The target is subunit IIB of a PTS transporter, part of the bacterial system that couples sugar uptake to phosphorylation. The site is a largely acidic surface where a short strand and its neighbouring helices and loops expose a hydrophobic patch.

Target sequence: MNKKIVAVCESERSLNSLKMAANDLGFDLVYEIQENDNIKNELSIYDIEDASIVLFVTSDSIESIEKIDRFIDREFYEVDPKYIIEDAKSIVSEILIDLN

The starting binder, an antibody Fv: VH: EVQLVQSGAEVKKPGESLKISCKGSGYNFTGSNIGWVRQMPGKGLEWMGIIYLRDSDARYSPSFQGQVTISADKSITTAYLQWSSLKASDTAMYYCARTLNRFGPNILALWGQGTLVTVSS VL: DIVMTQTPLSSPVTLGQPASISCRSSQSLVDDFGDSQLSWLQQRPGQPPRLLIYEASKRFSGVPDRFSGSGAGTDFTLKISRVEAEDVGVYYCMQDLQEPYTFGGGTKVEIK

Numbering runs sequentially along each chain, not by an antibody scheme. Every structure and outcome here comes from computation, with no assay behind it.

At the outset, heavy-chain Phe103 in CDR-H3 lies on the hydrophobic patch, and heavy-chain Arg54 and Arg102 pair with nearby target carboxylates. Light-chain Asp35 and Glu55 form salt bridges with target Lys82. This design is the running best until a candidate outranks it.

The first candidate has proline in place of heavy-chain Gly31, leucine in place of heavy-chain Arg102 and tyrosine in place of heavy-chain Phe103. On the target, the glycine grazes Tyr77, the arginine hydrogen-bonds to Tyr77 and pairs with Glu94 and Asp98, and the phenylalanine covers Tyr77, Val79, Ile91, Glu94 and Ile95. Under this variant, predicted interaction is about the same, so it is not kept. The pose shifts, with the leucine against target Tyr77 and the tyrosine hydrogen-bonded to target Glu94. New backbone hydrogen bonds to target Glu78 and Asp80 may help offset the lost salt bridges.

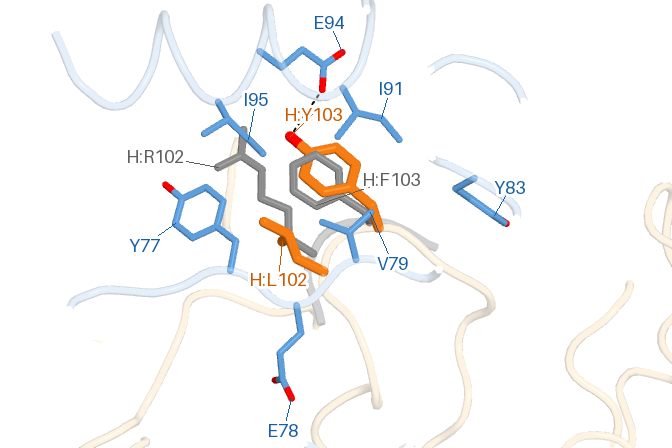
Heavy-chain Tyr103 and Leu102 near target Tyr77, Val79 and Glu94, with old side chains gray, new ones orange and target residues blue. The close-ups each come from a single predicted structure, whose polar contacts are dashed; only those that persist from model to model count as bonds in the text.

Next comes alanine in place of heavy-chain Arg54, which pairs with target Glu94 and leans on target Asp98. In this mutant, predicted binding is diminished, and the arginine stays. No reliable pose emerges, but a methyl group presumably cannot reach either acid.

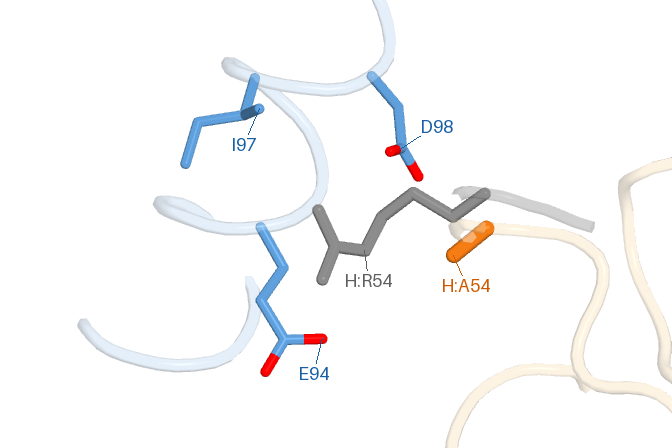
Alanine in place of heavy-chain Arg54, with target Glu94, Ile97 and Asp98.

Another candidate puts tryptophan in place of heavy-chain Arg102, the partner of target Tyr77, Glu94 and Asp98. Placed in the running best, it seems unfavorable to predicted binding and is dropped. Its pose is uncertain. Since leucine is tolerated here alongside other substitutions, the indole's bulk may matter as well as the lost charge.

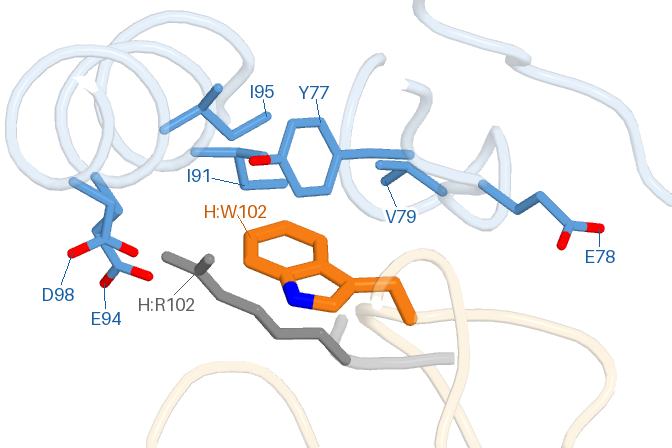
Tryptophan in place of heavy-chain Arg102, with target Tyr77, Glu94 and Asp98.

Isoleucine in place of heavy-chain Phe103 comes with alanine in place of heavy-chain Gly104 and threonine in place of light-chain Lys58. The phenylalanine covers the hydrophobic patch, while the glycine brushes target Tyr83 and the lysine target Asp80. On this prediction, the trio would make binding far weaker, and it is rejected without a dependable pose. A β-branched side chain may fit the patch poorly, though no substitution is isolated.

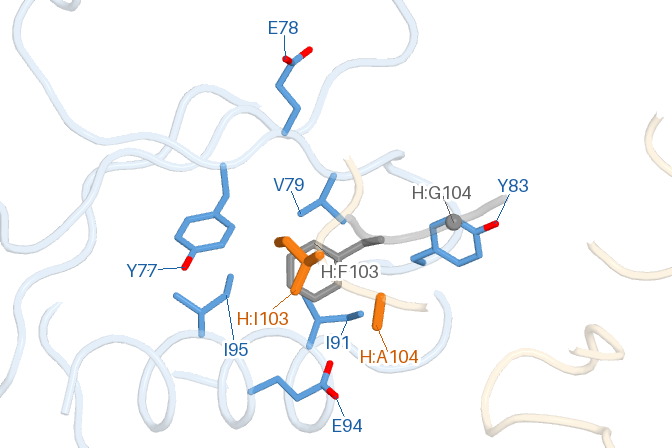
Heavy-chain Ile103 and Ala104, with target Tyr77, Val79, Tyr83 and Ile91.

Threonine goes in place of light-chain Phe33, whose ring rests against target Lys82, Tyr83 and Glu86. With this variant, the binder is expected to hold the target more loosely, so phenylalanine remains. The new contacts are unclear, but threonine is probably too small to cover that stretch of helix.

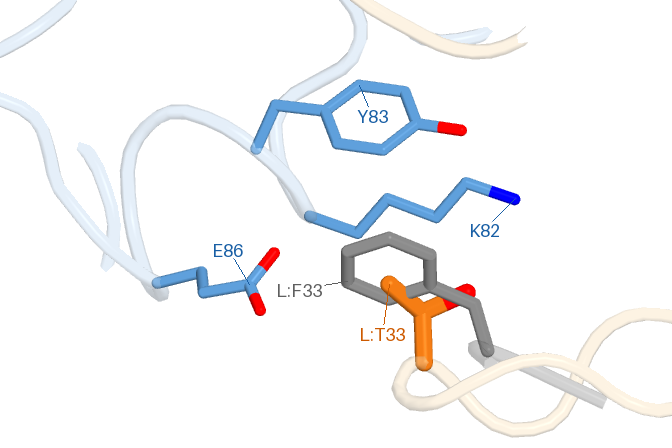
Threonine in place of light-chain Phe33, with target Lys82, Tyr83 and Glu86.

Then there is tyrosine in place of heavy-chain Gly104, which only skims target Tyr83. Under this variant, predicted interaction is strongly disfavored, and it is discarded. Lacking a trustworthy pose, I can only suspect that the loop needs glycine's small size or backbone freedom.

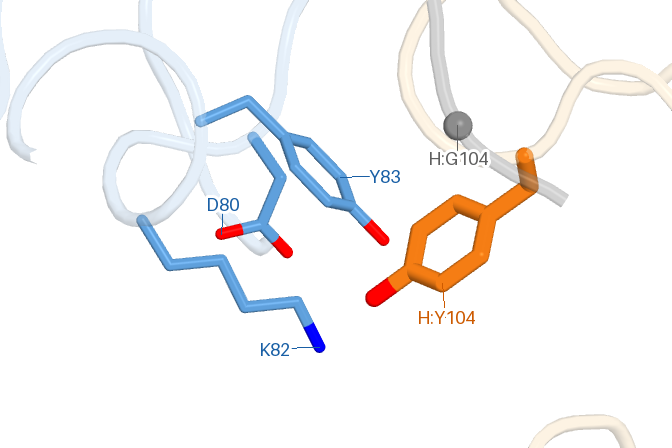
Tyrosine in place of heavy-chain Gly104, laid onto the earlier pose beside target Asp80, Lys82 and Tyr83.

One candidate combines phenylalanine in place of heavy-chain Gly31, isoleucine in place of light-chain Asp31 and asparagine in place of light-chain Ser61. The glycine and aspartate graze target Tyr77 and Tyr83 respectively, and the serine hydrogen-bonds to target Glu63. The mutant's computed binding is greatly diminished, and it is set aside. It has no settled pose, so contacts cannot say which substitution is responsible.

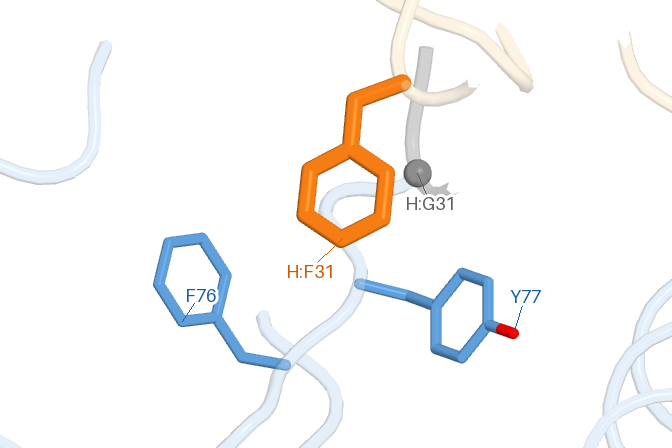
Phenylalanine in place of heavy-chain Gly31, with target Phe76 and Tyr77.

Methionine in place of heavy-chain Phe103 exchanges the ring on the hydrophobic patch for a flexible chain. It seems roughly inconsequential for predicted binding, and the running best stands. Methionine keeps target Tyr77, Val79 and Ile91 but gives up Glu94 and Ile95. The pose shifts, bringing heavy-chain Val2 and Tyr27 onto target Ile62 while heavy-chain Arg102 loses its bridge to target Glu94. Gains and losses plausibly cancel.

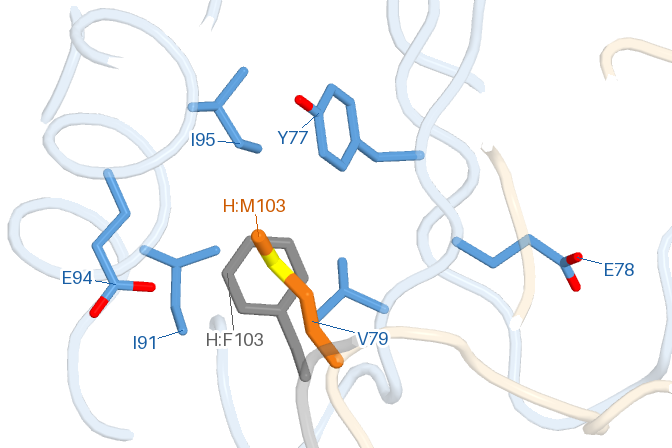
Methionine in place of heavy-chain Phe103, with target Tyr77, Val79 and Ile91.

The heavy chain next takes aspartate in place of Asn28, serine in place of Gly31 and isoleucine in place of Phe103. The originals respectively hydrogen-bond to the backbone of target Phe76, brush target Tyr77 and cover the patch. On this prediction, binding would be far weaker, and none is retained. The pose is unresolved. Both candidates with isoleucine here fare badly, which casts suspicion on it without proving the case.

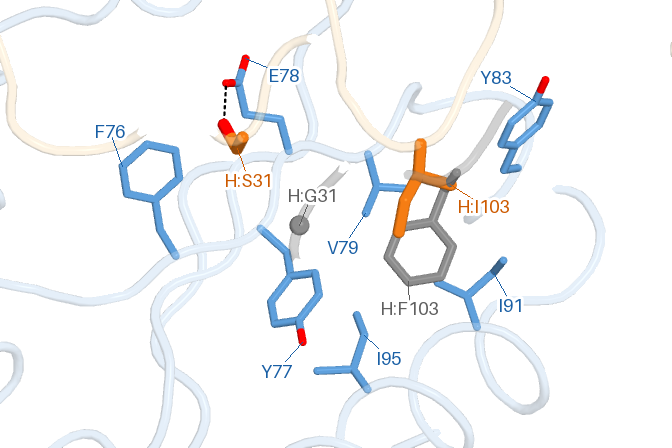
Heavy-chain Ile103 and Ser31, with target Phe76, Tyr77, Val79 and Ile91.

Tyrosine in place of heavy-chain Asn101 is joined by glutamate in place of light-chain Gln37 and histidine in place of light-chain Ser61. The asparagine lies against target Glu78, the glutamine has no stable partner, and the serine hydrogen-bonds to target Glu63. Once these are adopted, the binder is predicted to bind more tightly, and this becomes the running best.

In a shifted pose, the tyrosine spans target Glu78, Val79 and Asp80 and hydrogen-bonds to the backbone of target Ser59. The glutamate pairs with target Lys82, and the histidine meets target Ser64. Heavy-chain Arg98 gains a salt bridge to target Glu78, while heavy-chain Arg54 and Arg102 lose theirs to target Glu94 and Asp98 respectively. Broader packing and new charge pairing could both contribute.

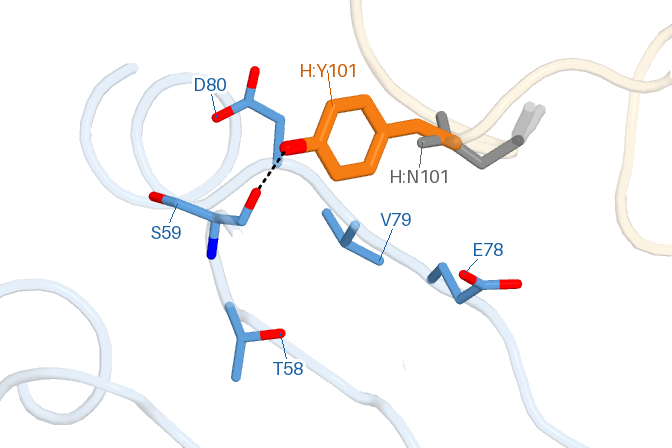
Tyrosine in place of heavy-chain Asn101, with target Ser59, Glu78, Val79 and Asp80.

On that background, tyrosine in place of light-chain Phe33 adds a hydroxyl to the ring touching target Lys82, Tyr83 and Glu86. Under this variant, modelled interaction is disfavored, so it is not kept. The tyrosine retains only target Lys82. Taken with threonine, this suggests that the spot prefers a large, wholly nonpolar side chain.

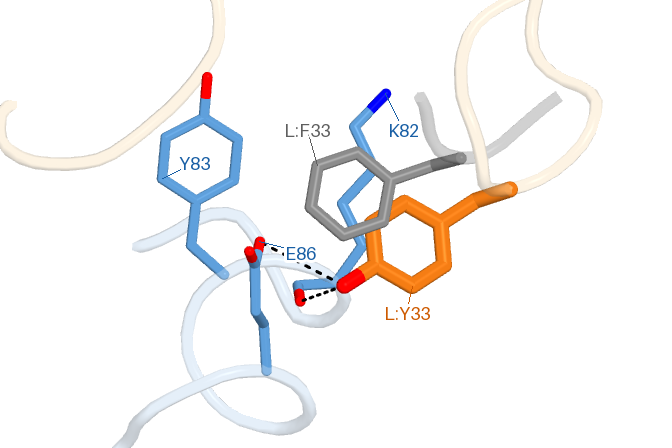
Tyrosine in place of light-chain Phe33, with target Lys82, Tyr83 and Glu86.

Asparagine in place of heavy-chain Tyr101 restores the original residue where the ring reaches target Ser59, Glu78, Val79 and Asp80. In this mutant, predicted binding is sharply diminished, and tyrosine stays. No firm pose results, but this single substitution shows that the running best depends on the tyrosine, probably because it bridges the target's strand and an adjacent loop.

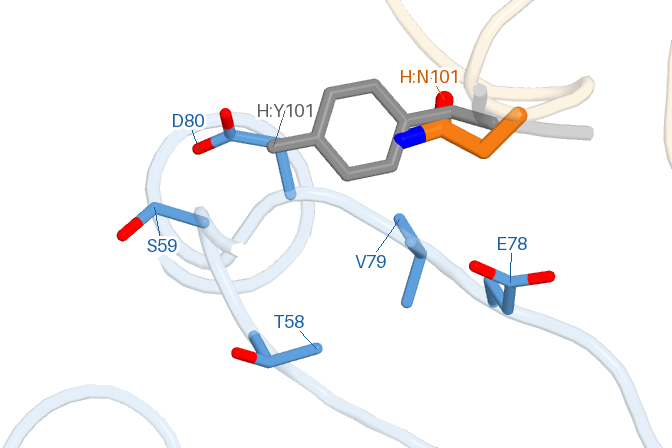
Asparagine in place of heavy-chain Tyr101, with target Ser59, Glu78, Val79 and Asp80.

Another heavy-chain candidate has glutamine in place of Arg98, histidine in place of Phe103 and methionine in place of Pro105. On the target, the arginine pairs with Glu78, the phenylalanine covers the patch and makes a backbone hydrogen bond with Asp80, and the proline touches Asp80 and Tyr83. The set seems highly unfavorable to predicted binding and is dropped. With the pose uncertain, lost charge, a more polar ring and a looser loop are all possible causes.

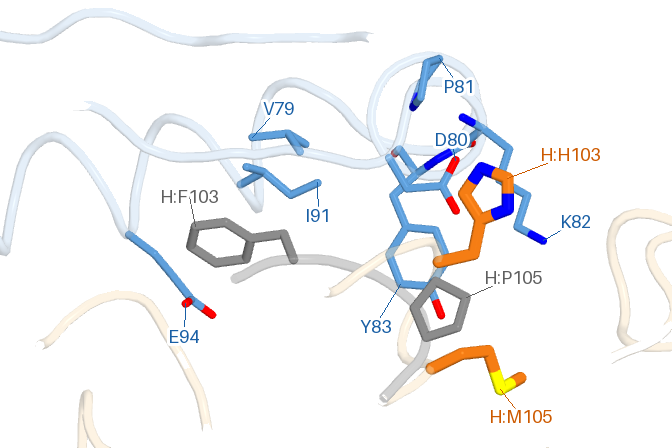
Heavy-chain His103 and Met105, laid onto the earlier pose beside target Val79, Asp80, Tyr83 and Ile91.

Asparagine goes in place of light-chain Lys58, which now has no lasting target contact. On this prediction, binding would be little different, and the running best is unchanged. The asparagine finds no partner either, consistent with a peripheral position, although heavy-chain Asn28 leaves target Phe76.

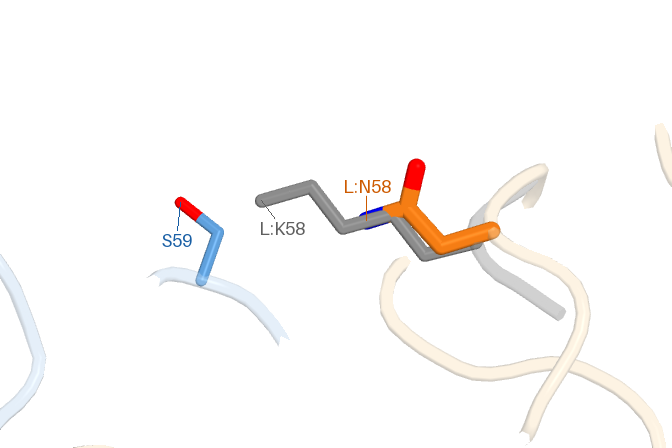
Asparagine in place of light-chain Lys58, with target Ser59.

Threonine in place of heavy-chain Asn28 accompanies tyrosine in place of heavy-chain Arg54 and aspartate in place of light-chain Tyr54. The originals respectively touch target Phe76, pair with target Asp98 and hydrogen-bond to the backbone of target Ser59. With these in place, the binder is expected to bind much as before, and they are not carried forward. The threonine and aspartate make no stable contact, while the new tyrosine rests on target Asp98. Heavy-chain Arg102 regains its bridge to that acid, perhaps compensating.

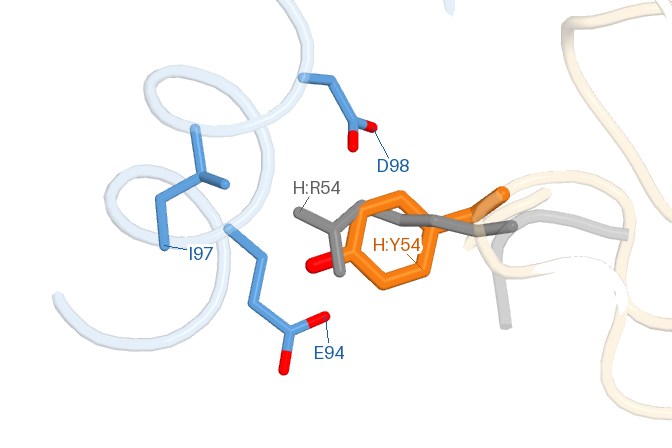
Tyrosine in place of heavy-chain Arg54, with target Glu94, Ile97 and Asp98.

Next is tryptophan in place of heavy-chain Asn33, which has no persistent contact with the target. Under this variant, predicted interaction is strongly favored, making it the running best. The tryptophan has no steady target partner either, so direct contact cannot explain the gain. Nearby, however, heavy-chain Tyr27 gains a hydrogen bond to target Asp69 and packing against target Phe71, and heavy-chain Phe29 meets target Ile62, while heavy-chain Asn28 leaves target Phe76. My inference is that the indole reshapes or braces CDR-H1.

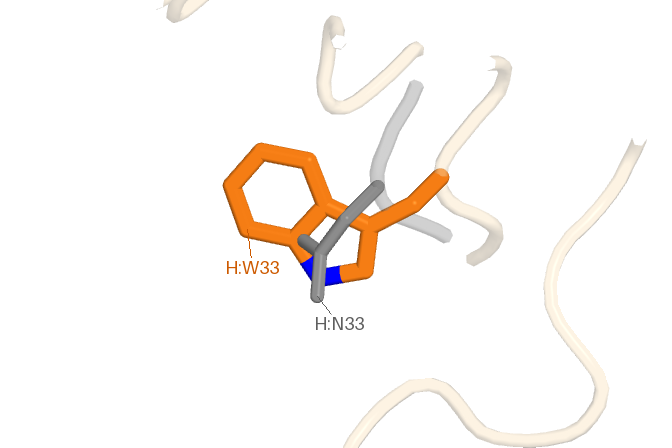
Tryptophan in place of heavy-chain Asn33, with no target residue close enough to draw.

A further candidate carries arginine in place of heavy-chain Tyr52 and lysine in place of both heavy-chain Gly104 and light-chain Asp32. The tyrosine hydrogen-bonds to target Tyr77 and Asp98, the glycine skims target Asp80 and Tyr83, and the aspartate has no regular partner. The mutant's predicted binding is greatly diminished, and it is rejected. The arginine does not engage the target, though heavy-chain Lys104 touches target Tyr83 and light-chain Lys32 pairs with target Glu86. Heavy-chain Phe103 loses a backbone hydrogen bond to target Glu78, and packing on target Ile62 and Glu63 is reduced. Added positive charge apparently cannot make up for a disturbed fit.

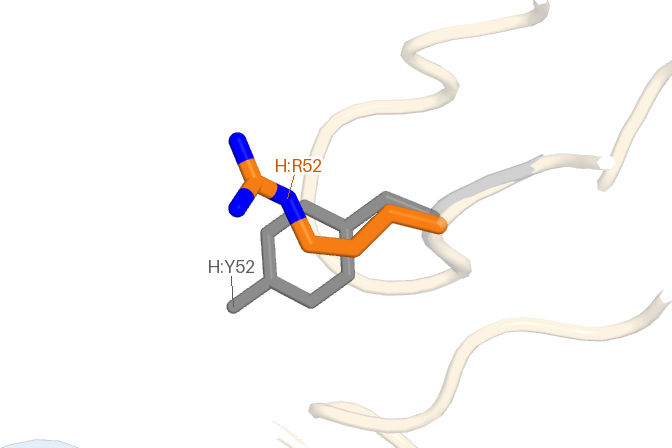
Arginine in place of heavy-chain Tyr52, with the old binder laid onto the new pose and no target residue close enough to draw.

The overall best carries heavy-chain Trp33 and Tyr101 with light-chain Glu37 and His61. It ranks far above the start, and its interface is predicted with confidence.

Its sequence: VH: EVQLVQSGAEVKKPGESLKISCKGSGYNFTGSWIGWVRQMPGKGLEWMGIIYLRDSDARYSPSFQGQVTISADKSITTAYLQWSSLKASDTAMYYCARTLYRFGPNILALWGQGTLVTVSS VL: DIVMTQTPLSSPVTLGQPASISCRSSQSLVDDFGDSELSWLQQRPGQPPRLLIYEASKRFHGVPDRFSGSGAGTDFTLKISRVEAEDVGVYYCMQDLQEPYTFGGGTKVEIK

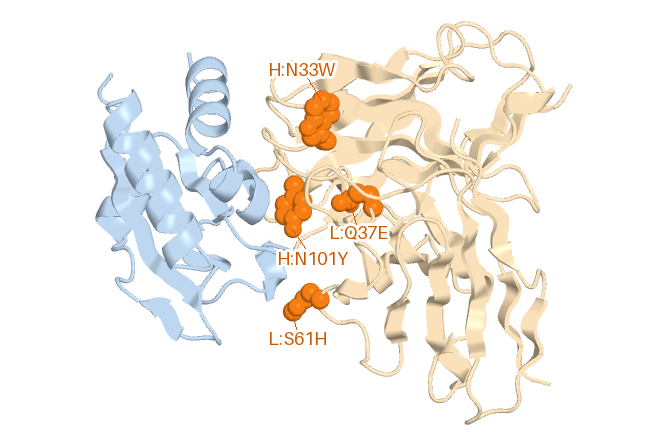
The whole final complex, with the target pale blue, the binder pale orange and side chains that differ from the start as orange spheres.

For this target, the predictions favor a CDR-H3 that hydrogen-bonds backbone to backbone with target Glu78 and Asp80. Heavy-chain Tyr101 reaches across to target Ser59, and heavy-chain position 103 covers target Val79 and Ile91 with a large hydrophobic group: phenylalanine, methionine or, alongside other substitutions, tyrosine. Tryptophan at heavy-chain position 33 is favored too, probably because it helps present the CDR-H1 aromatics to the surface around target Ile62 and Phe71.

Around that core, the favored design matches charges locally. Heavy-chain Arg54, Arg98 and Arg102 meet target Glu75, Glu78, Glu94 and Asp98, while light-chain carboxylates surround target Lys82, beside the nonpolar ring of light-chain Phe33. The predictions argue against threonine or tyrosine in place of that ring and, in the heavy chain, against alanine at 54, asparagine at 101, tryptophan at 102 and bulk in place of Gly104. Isoleucine or histidine at heavy-chain 103 and the loss of heavy-chain Tyr52 also look risky, though that evidence comes only from combined substitutions.